The target was the DUF3168 domain-containing protein.

Target sequence: MIEIHLNTRLAPLVDGRLYPGVAPEGAAKPYLVYTVVSQPQSFTLSGPDGGGDANVQVTCWSDDHVEALQTAQALLEEATRSGAEGFGCAGAQRVPDDHDAGLYGIGWEFTLTPLE

Starting binder, VH and VL: VH: QVQLQESGPGLVKPSETLSLTCTVSGGSKSFSIFFWGWIRQPPGKGLEWIGSIHSSGITNYNPSLKSRVTISVDTSKNQFSLKMNSMTAADTAVYYCARVLHLIIYGGGEHIVEFVSYWGQGTLVTVSS VL: QSALTQPPSVSGAPGQRVAISCTGSSALIGPNNEVHWYQQLPRTAPKLLIYGNSLRFSGVPDRFSGSQSGTSASLVITGLQPEDEADYFCQSFDNSLRALVFGTGTKVTVL

Structure prediction before any mutation:
């Protein structure tokens, strides 16, 4: 589903270090963490139809602030790239920057449209 | 930490071509994300940006040097290089390689932010017969 | 011609405040042209001090601060210390030429 496409599209930016929800302790930097914030479902007589647009927050974490900034720029460019497989991007909003446990978090909330 | 190390000849004869290589270590997983640049400083003088390259091959050059400069990248070795033709005594300088941040700022008119986050130690290149 | 101008030198006694100006055209300093600052200690490579007008790079003491107003930027050093004796360069990006532009440089002397 959307998680498979997030991994295919975004993991190469960080050499596979894309994590759902929380990164493993000791993860190498930089890494990406994503959360599917919402994905509304509509229903047919046979059940859910696989959902509409997904709201996905993706945050880049690094102990180097400049590295976090550059990685977040690459994230924005890849997520919004026209004609890419798996999903399109209908919108992107910068989330508030974070600094926690010596790490800088810089990220986006994307509105992603699943593609056939 | 990212480390940048210049290598190449310290002496070049007039009219010959300078060839320098920068090896990036300690940040190999970040190599494809950043731009990488060359900057020079004549002895006792200021800094002059020569050009920058991204691992995709996108390249920008100082317009005053563009006709004789080529920058290239080898992502398999985490290396990038400078070739500068037709060297003269005026090209005697310390040459630095650099990690360059490149951001696109949206809203209120799109603009680009670039600055150097890390510098190599520099290598003196003397142009003399 | 696109240039960033700095005073050639400034000086101060230990503990004092010094300010370094960086001036340029509206193509080089303004709302869409952030200013960055580098310190170059004698016989060493430059290192990043301030980026994005006012953000301190990792490890830079808070006695260094940067600001930008109009077509001018300023680096301020408070509590001046002997190890601050160095050359200081501002830098911006010319969006039309896609080029990094460095200032003329300022030597800070600690008296």
């Amino acid at each position: 589903m959307i998680e498979i496409h997030l991994n295919t599209r975004l993991a190469p930016l960080v050499d596979g270090r894309l994590y759902p929800g929380v990164a493993p302790e000791g993860a190498a930097k930089p890494y990406l963490v994503y959360t599917v914030v919402s994905q509304p479902q509509s229903f047919t007589l046979s059940g859910p139809d696989g959902g509409g647009d997904a709201n996905v927050q993706v945050t880049c974490w690094s102990d180097d602030h400049v590295e976090a900034l550059q990685t977040a720029q690459a994230l924005l460019e890849e997520a919004t790239r026209s004609g890419a497989e798996g999903f399109g991007c209908a919108g992107a909003q910068r989330v508030p920057d974070d600094h926690d446990a010596g790490l800088y978090g810089i990220g986006w909330e994307f509105t992603l449209t699943p593609l056939e | 930490q990212v480390q940048l190390q210049e290598s190449g000849p310290g002496l070049v004869k007039p009219s010959e071509t300078l060839s320098l290589t920068c090896t990036v270590s300690g940040g190999s997983k970040s190599f494809s994300i950043f731009f990488w640049g060359w900057i020079r400083q004549p002895p006792g003088k200021g800094l002059e940006w020569i050009g920058s390259i991204h691992s995709s091959g996108i390249t920008n050059y100082n317009p005053s040097l563009k006709s004789r400069v080529t920058i290239s990248v080898d992502t398999s070795k985490n290396q990038f290089s400078l070739k500068m033709n037709s060297m003269t005594a005026a090209d005697t300088a310390v040459y630095y390689c650099a990690r360059v941040l490149h951001l696109i700022i949206y809203g209120g008119g799109e603009h680009i932010v670039e600055f150097v986050s890390y510098w190599g130690q520099g290598t003196l290149v003397t142009v003399s017969s | 011609q696109s240039a960033l101008t700095q005073p050639p030198s400034v000086s101060g006694a230990p503990g004092q405040r010094v300010a370094i100006s960086c001036t340029g055209s509206s193509a080089l300093i303004g709302p869409n042209n952030e200013v960055h600052w580098y310190q170059q200690l004698p016989r060493t490579a430059p290192k990043l001090l301030i980026y994005g007008n006012s953000l301190r790079f990792s490890g830079v003491p808070d006695r260094f601060s940067g600001s930008q107003s109009g077509t001018s930027a300023s680096l301020v050093i408070t509590g001046l210390q002997p190890e601050d004796e160095a050359d200081y360069f501002c830098q911006s990006f010319d969006n039309s030429l896609r080029a990094l532009v460095f200032g003329t440089g300022t030597k800070v002397t600690v008296l």

Every structure and every binding outcome described here was computed, and none was measured in the laboratory.

## Mutant 1: CDR-H1 and CDR-H3

The first mutant carried VH p.Ile33Tyr/p.Phe115Val, with residues numbered sequentially along each chain. It was binding to the target that was assessed, and the mutant was predicted to bind far less strongly than the parent, which was kept. In the parent, VH Ile33 lay against target Gln70, Thr71 and Ala74, while VH Phe115 touched target Val66. The mutant could not be placed reliably on the target, so its new contacts are unknown. The bulk of tyrosine may not have suited the space filled by Ile33, but the two swaps were not separated.

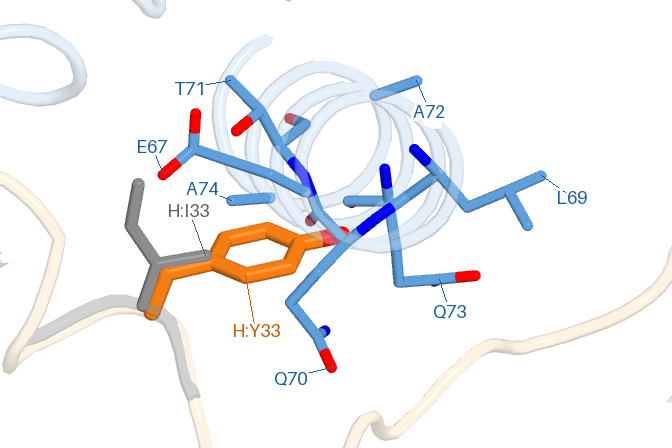
Close-up of VH p.Ile33Tyr laid onto the earlier design's pose, with the old side chain gray, the new one orange and target residues, including Gln70, Thr71 and Ala74, blue. Here and below, any dashes link polar atoms that lie close in one sampled model; the text follows the consensus of the predictions, so the two can differ.

## Mutant 2: CDR-H1 and CDR-L2

The next mutant combined VH p.Ile33Gln with VL p.Phe57Trp. With these swaps, the binder was predicted to rank far below the parent, which stayed in place. VH Ile33 had made nonpolar contact with target Thr71 and Ala74 and also touched Gln70; VL Phe57 had rested on target Val66. No trustworthy placement emerged for either new side chain. Glutamine's polarity was probably a poor match for the surface near Ala74, though the tryptophan swap may have contributed.

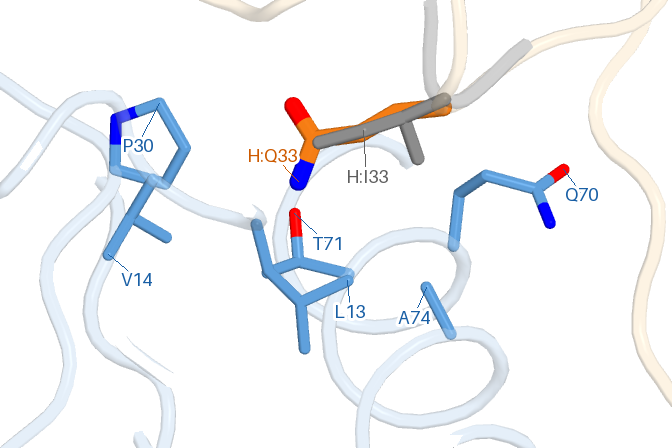
Close-up of VH p.Ile33Gln laid onto the earlier design's pose, near target Gln70, Thr71 and Ala74.

## Mutant 3: CDR-H3

This mutant carried VH p.Leu101Phe/p.Leu103Gln. Judged against the parent, it was predicted to confer about the same binding, and the parent was retained. Phe101 kept the contacts of Leu101 with target Val66 and Gln70 and added Leu69. Gln103 kept contact with target Gln73 but lost Leu69. Elsewhere, the backbone hydrogen bond from VH Ile104 to Gln73 disappeared, as did contacts from VH Tyr106 to Leu76 and from VL Tyr51 to His65. The larger aromatic ring at 101 may have offset some of these losses.

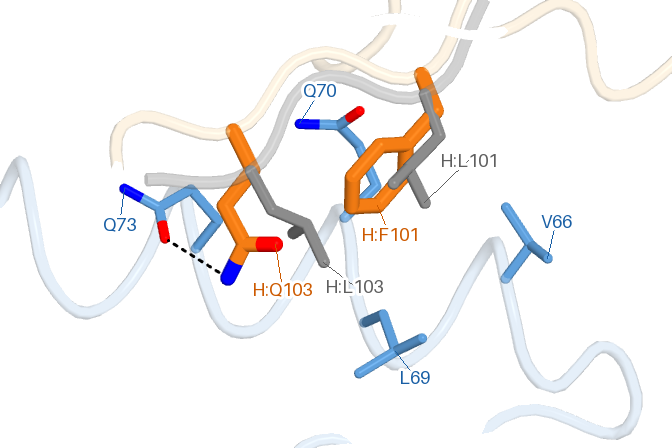
Close-up of VH p.Leu101Phe/p.Leu103Gln, with target Val66, Leu69, Gln70 and Gln73.

## Mutant 4: CDR-H3

The swaps here were VH p.Ile104Val/p.Phe115Leu. The mutant was thought to leave the binder about as able to bind the target, so the parent did not change. Val104 preserved the hydrogen bond made by the residue 104 backbone to target Gln73. Leu115 made only marginal contact with target Val66, where Phe115 had made a fuller one. Both replacements were nonpolar, which probably helps to explain the small effect.

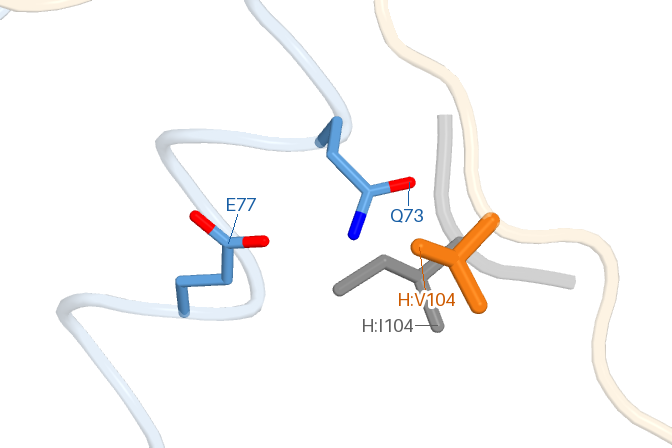
Close-up of VH p.Ile104Val, with target Gln73 and Glu77.

## Mutant 5: CDR-H3

VH p.Arg99Tyr/p.Ile104His came next. Next to the parent, this mutant was predicted to bind the target far worse, and it was not carried forward. The positive charge of VH Arg99 had formed a salt bridge with target Asp64, while the Ile104 backbone had hydrogen-bonded to Gln73. The model gave no dependable pose from which to read replacement contacts. Tyrosine cannot supply the charge that Arg99 offered Asp64, a likely but unisolated cause.

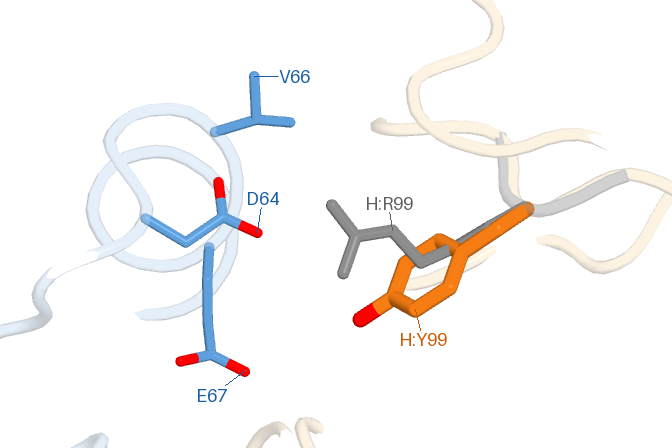
Close-up of VH p.Arg99Tyr laid onto the earlier design's pose, near target Asp64, Val66 and Glu67.

## Mutant 6: CDR-H1

This mutant carried two neighboring swaps, VH p.Lys29Tyr/p.Ser30Tyr. It was predicted to bind about as strongly as the parent, which was kept. VH Lys29 had sat near target Arg17, a pairing of like charges; Tyr29 instead touched Leu13 and Asp15. Ser30 had made only slight contact with target Pro30 and Glu67, whereas Tyr30 formed a hydrogen bond and closer contact with Glu67. VH Phe34 lost its own contact with Glu67, which may have offset part of the gain.

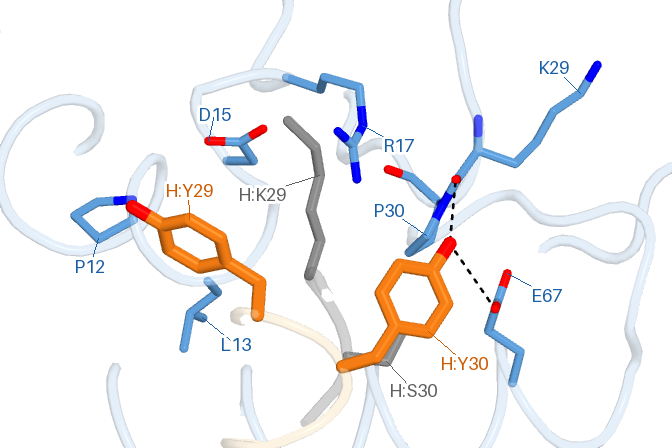
Close-up of VH p.Lys29Tyr/p.Ser30Tyr with the old binder laid onto the new pose, near target Leu13, Asp15, Arg17, Pro30 and Glu67.

## Mutant 7: CDR-H3 and VL framework

Four swaps were combined: VH p.Arg99Gln/p.Leu103Phe/p.Ser117Glu and VL p.Tyr51Glu. With them, the binder was predicted to rank far below the parent, which remained unchanged. The parent residues had supplied the Arg99 salt bridge to target Asp64, Leu103 contacts with Leu69 and Gln73, Ser117 contact with Val66, and a Tyr51 hydrogen bond to His65 alongside contact with Val66. The mutant's pose was too uncertain to show what replaced them. Losing the positive charge at 99 was probably unfavorable, but no single swap can be blamed.

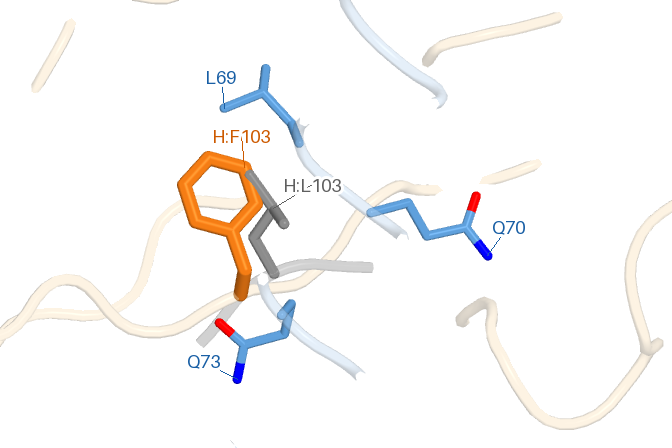
Close-up of VH p.Leu103Phe, with target Leu69, Gln70 and Gln73.

## Mutant 8: CDR-H3

This mutant contained VH p.Ile104Asn/p.Ser117Ala. Judged against the parent, it was predicted to confer far weaker binding, and the parent stood. Ile104 had used its backbone to hydrogen-bond with target Gln73, and Ser117 had touched Val66. Neither interaction could be checked in the mutant because its placement was unreliable. The known contacts do not explain why these modest changes in size were predicted to cost so much.

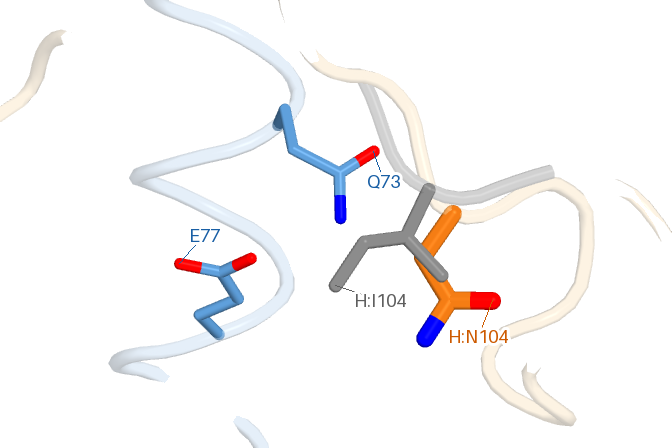
Close-up of VH p.Ile104Asn, with target Gln73 and Glu77.

## Mutant 9: CDR-H1 and CDR-H3

Here the swaps were VH p.Ile33Glu/p.Ser117Met. The mutant was thought to leave the binder far less able to bind the target, and the parent was retained. Ile33 had contributed nonpolar surface beside target Gln70, Thr71 and Ala74, and the small Ser117 had sat against Val66. No credible arrangement was found for the new side chains. A negative charge at 33 was probably unwelcome beside Ala74, but the effect of the larger methionine was not isolated.

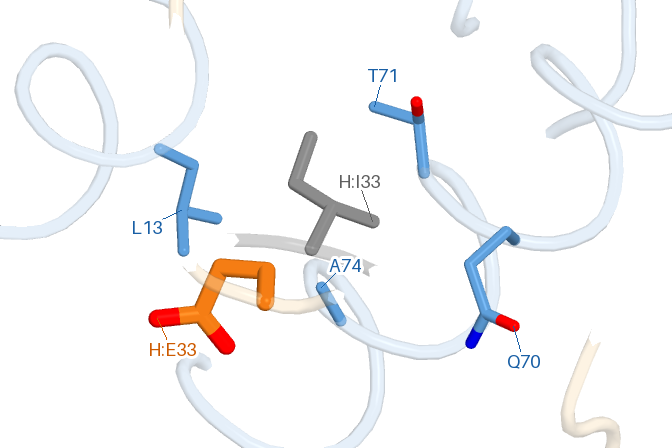
Close-up of VH p.Ile33Glu laid onto the earlier design's pose, near target Leu13, Gln70, Thr71 and Ala74.

## Mutant 10: CDR-H1 and CDR-H3

The mutant carried VH p.Phe34Ser/p.His102Thr. Next to the parent, it was predicted to bind the target far worse, so neither swap was kept. The aromatic ring of VH Phe34 had touched target Val66, Glu67 and Gln70; the His102 backbone had hydrogen-bonded to Gln70. The model did not settle on a clear pose for the mutant. Serine is much smaller than phenylalanine and probably left much of that surface uncovered, although the swap at 102 was made at the same time.

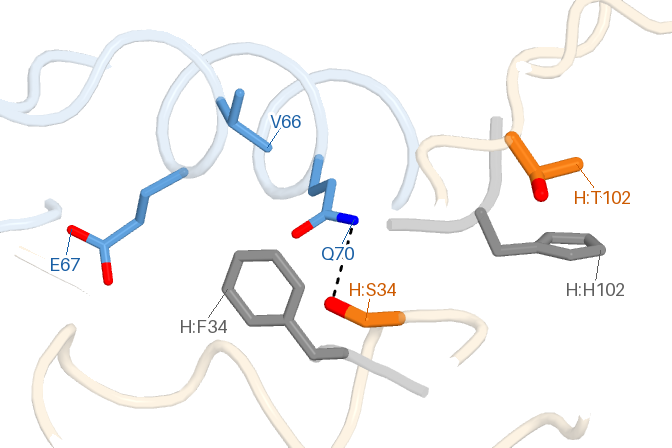
Close-up of VH p.Phe34Ser/p.His102Thr, with target Val66, Glu67 and Gln70.

## Mutant 11: CDR-H3

This mutant paired VH p.Arg99Tyr with VH p.Tyr106Lys. It was predicted to bind less strongly than the parent, which was kept. Arg99 had formed the salt bridge with target Asp64, and Tyr106 had covered part of Leu76. The new contacts could not be assigned with confidence. Removing the charge opposite Asp64 and placing a charged lysine near nonpolar Leu76 were both plausible liabilities.

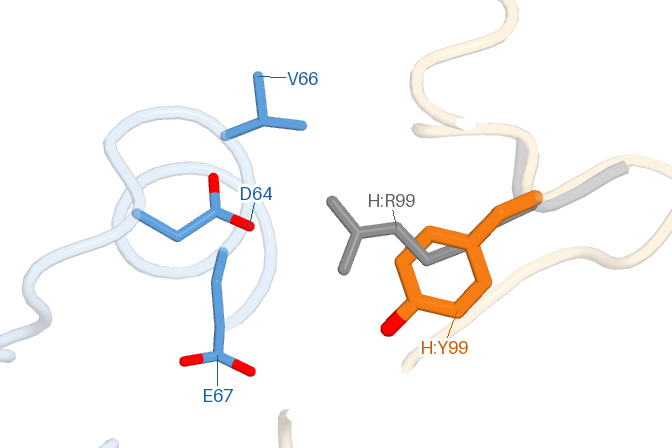
Close-up of VH p.Arg99Tyr laid onto the earlier design's pose, near target Asp64, Val66 and Glu67.

## Mutant 12: CDR-H3 and CDR-L2

VH p.Leu101Val was combined with VL p.Leu55Lys. With both swaps, the binder was predicted to rank above the parent, and this mutant became the new parent. Val101 kept the contact with target Val66 but lost the one with Gln70, and VH Leu103 lost contact with Gln73. VL residue 55 had no steady target contact before or after the swap. The listed contacts therefore do not explain the gain.

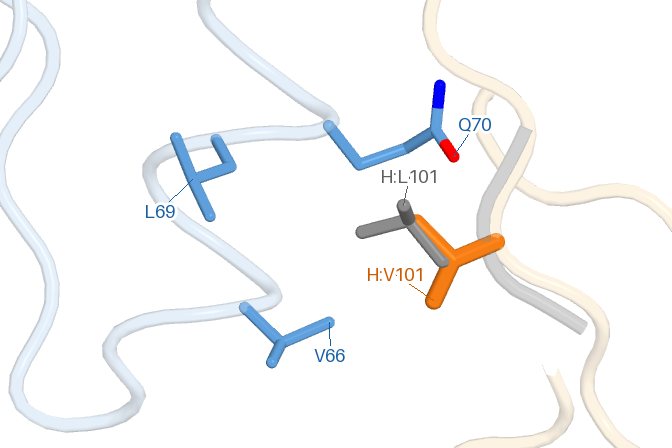
Close-up of VH p.Leu101Val, with target Val66, Leu69 and Gln70.

## Mutant 13: CDR-H3 and CDR-L2

The swaps were VH p.Tyr118Asn and VL p.Phe57Arg. Judged against the parent, they were predicted to confer improved binding, and both were carried forward. VL Phe57 had touched target Val66; Arg57 kept that contact and added a salt bridge with Asp64. VH Tyr118 had only brushed Asp64, and Asn118 made no steady contact. VH Val101 also lost its contact with Val66. The new charge pairing with Asp64 probably helped, though the two swaps were not tested apart.

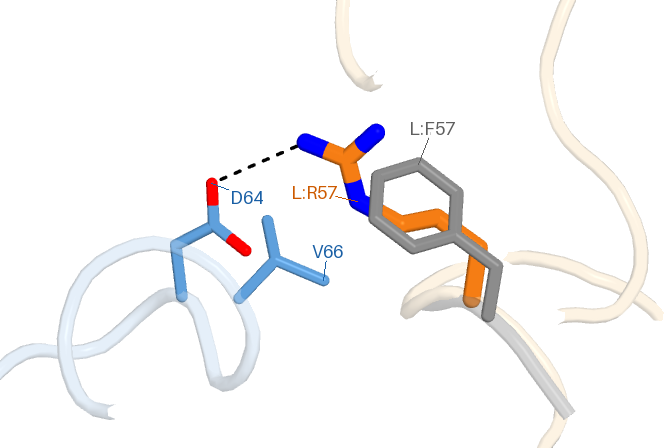
Close-up of VL p.Phe57Arg, with target Asp64 and Val66.

## Mutant 14: CDR-H1 and CDR-H3

Four VH swaps were made together: p.Ser30Thr/p.Ile104Thr/p.Gly108Val/p.Glu114Tyr. The mutant was thought to leave the binder better able to bind the target, and it became the new parent. Ser30 had no steady contact in the preceding design, whereas Thr30 touched target Pro30 and Glu67. Thr104 kept the backbone hydrogen bond to Gln73. Residues 108 and 114 lacked steady target contacts before and after. Threonine's slightly larger side chain may have helped at 30, but the gain belongs to the set.

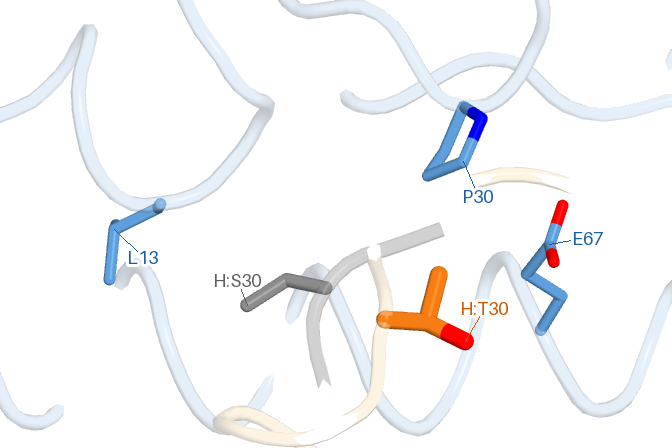
Close-up of VH p.Ser30Thr, with target Leu13, Pro30 and Glu67.

## Mutant 15: CDR-H3 and CDR-L2

This mutant carried VH p.Arg99Tyr/p.Leu103Val/p.Thr104Ile and VL p.Arg57Phe. Next to the parent, it was predicted to bind the target far worse, and the parent was kept. Both arginines had formed salt bridges with target Asp64. Leu103 had covered parts of Leu69, Gln70 and Gln73, and the Thr104 backbone had hydrogen-bonded to Gln73. The mutant's own contacts could not be resolved. Removing both positive charges facing Asp64 probably hurt, but the other swaps prevent a firm assignment.

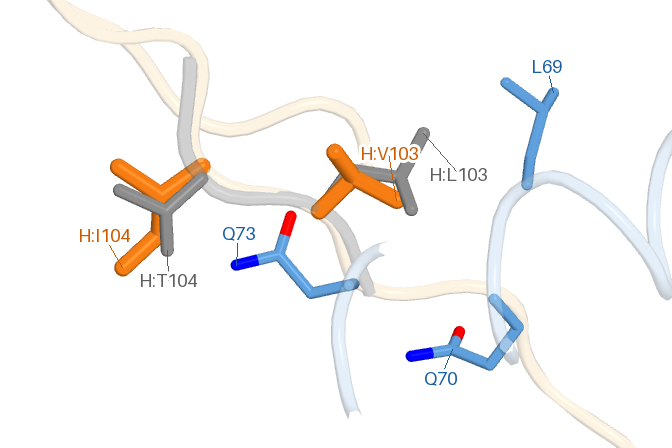
Close-up of VH p.Leu103Val/p.Thr104Ile laid onto the earlier design's pose, near target Leu69, Gln70 and Gln73.

## Mutant 16: CDR-H1 and CDR-H3

The swaps were VH p.Phe34Tyr/p.Thr104Ile. The mutant was predicted to bind less strongly than the parent, which was retained. Phe34 had touched target Glu67 and Gln70; Tyr34 kept only Gln70. Ile104 preserved the backbone hydrogen bond to Gln73. The model also gained a hydrogen bond from the VH Ser28 backbone to Arg17 and another from VH Tyr106 to Gln73. The lost Glu67 contact may have mattered, but the contacts alone do not account for the result.

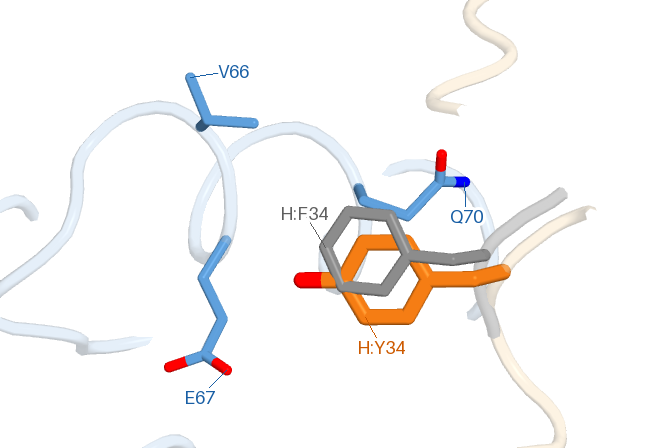
Close-up of VH p.Phe34Tyr, with target Val66, Glu67 and Gln70.

## Final design

The parent left standing was the mutant from the fourteenth trial, the best design overall and predicted to bind far better than the starting binder. It combined VH p.Ser30Thr/p.Leu101Val/p.Ile104Thr/p.Gly108Val/p.Glu114Tyr/p.Tyr118Asn with VL p.Leu55Lys/p.Phe57Arg.

Final binder, VH and VL: VH: QVQLQESGPGLVKPSETLSLTCTVSGGSKTFSIFFWGWIRQPPGKGLEWIGSIHSSGITNYNPSLKSRVTISVDTSKNQFSLKMNSMTAADTAVYYCARVVHLTIYGVGEHIVYFVSNWGQGTLVTVSS VL: QSALTQPPSVSGAPGQRVAISCTGSSALIGPNNEVHWYQQLPRTAPKLLIYGNSKRRSGVPDRFSGSQSGTSASLVITGLQPEDEADYFCQSFDNSLRALVFGTGTKVTVL

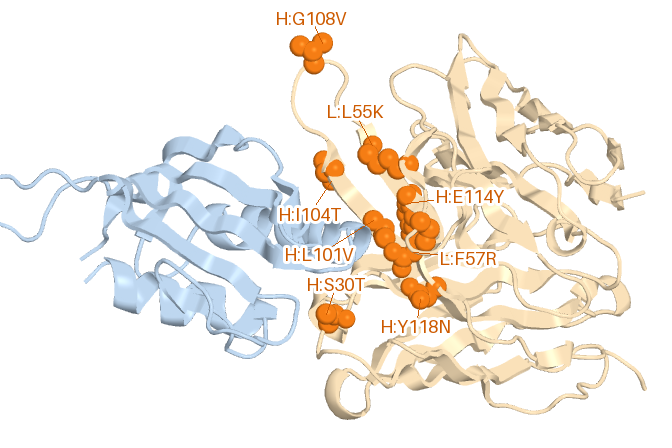
The whole final complex, with the target pale blue, the binder pale orange and the side chains that differ from the start shown as orange spheres.

## What this target wants from a binder

The predictions favored positive charge facing target Asp64. VH Arg99 supplied it throughout, and VL Arg57 added a second salt bridge in an improved mutant. Every mutant that replaced Arg99 was predicted to be weaker, although always alongside other swaps.

Around target Gln70, Thr71 and Ala74, the predictions favored keeping nonpolar VH Ile33. Tyrosine, glutamine and glutamate there all appeared in much weaker mutants, each with a second swap. Nearby, VH Phe34 is best kept aromatic and without an added hydroxyl: serine and tyrosine both appeared in weaker pairs. Threonine at VH 30 is a reasonable choice beside target Pro30 and Glu67, while tyrosine was tolerated with Tyr29.

Along CDR-H3, VH 104 met target Gln73 through its backbone. Valine was tolerated and threonine joined an improved set, whereas histidine and asparagine appeared in much weaker pairs. Leu103 is a sensible residue to retain beside Leu69 and Gln73, though glutamine was tolerated with Phe101. Valine at 101 belonged to an improved pair without a clear contact-based reason. VH Phe115 could become leucine with little predicted cost. Serine at 117 is the cautious choice, since glutamate, alanine and methionine all featured in much weaker mutants.

The main things to avoid are giving up charge opposite Asp64, putting polar or charged groups at VH 33, and trimming VH Phe34. Because most swaps were tested together, these remain computed preferences rather than proven effects of single residues.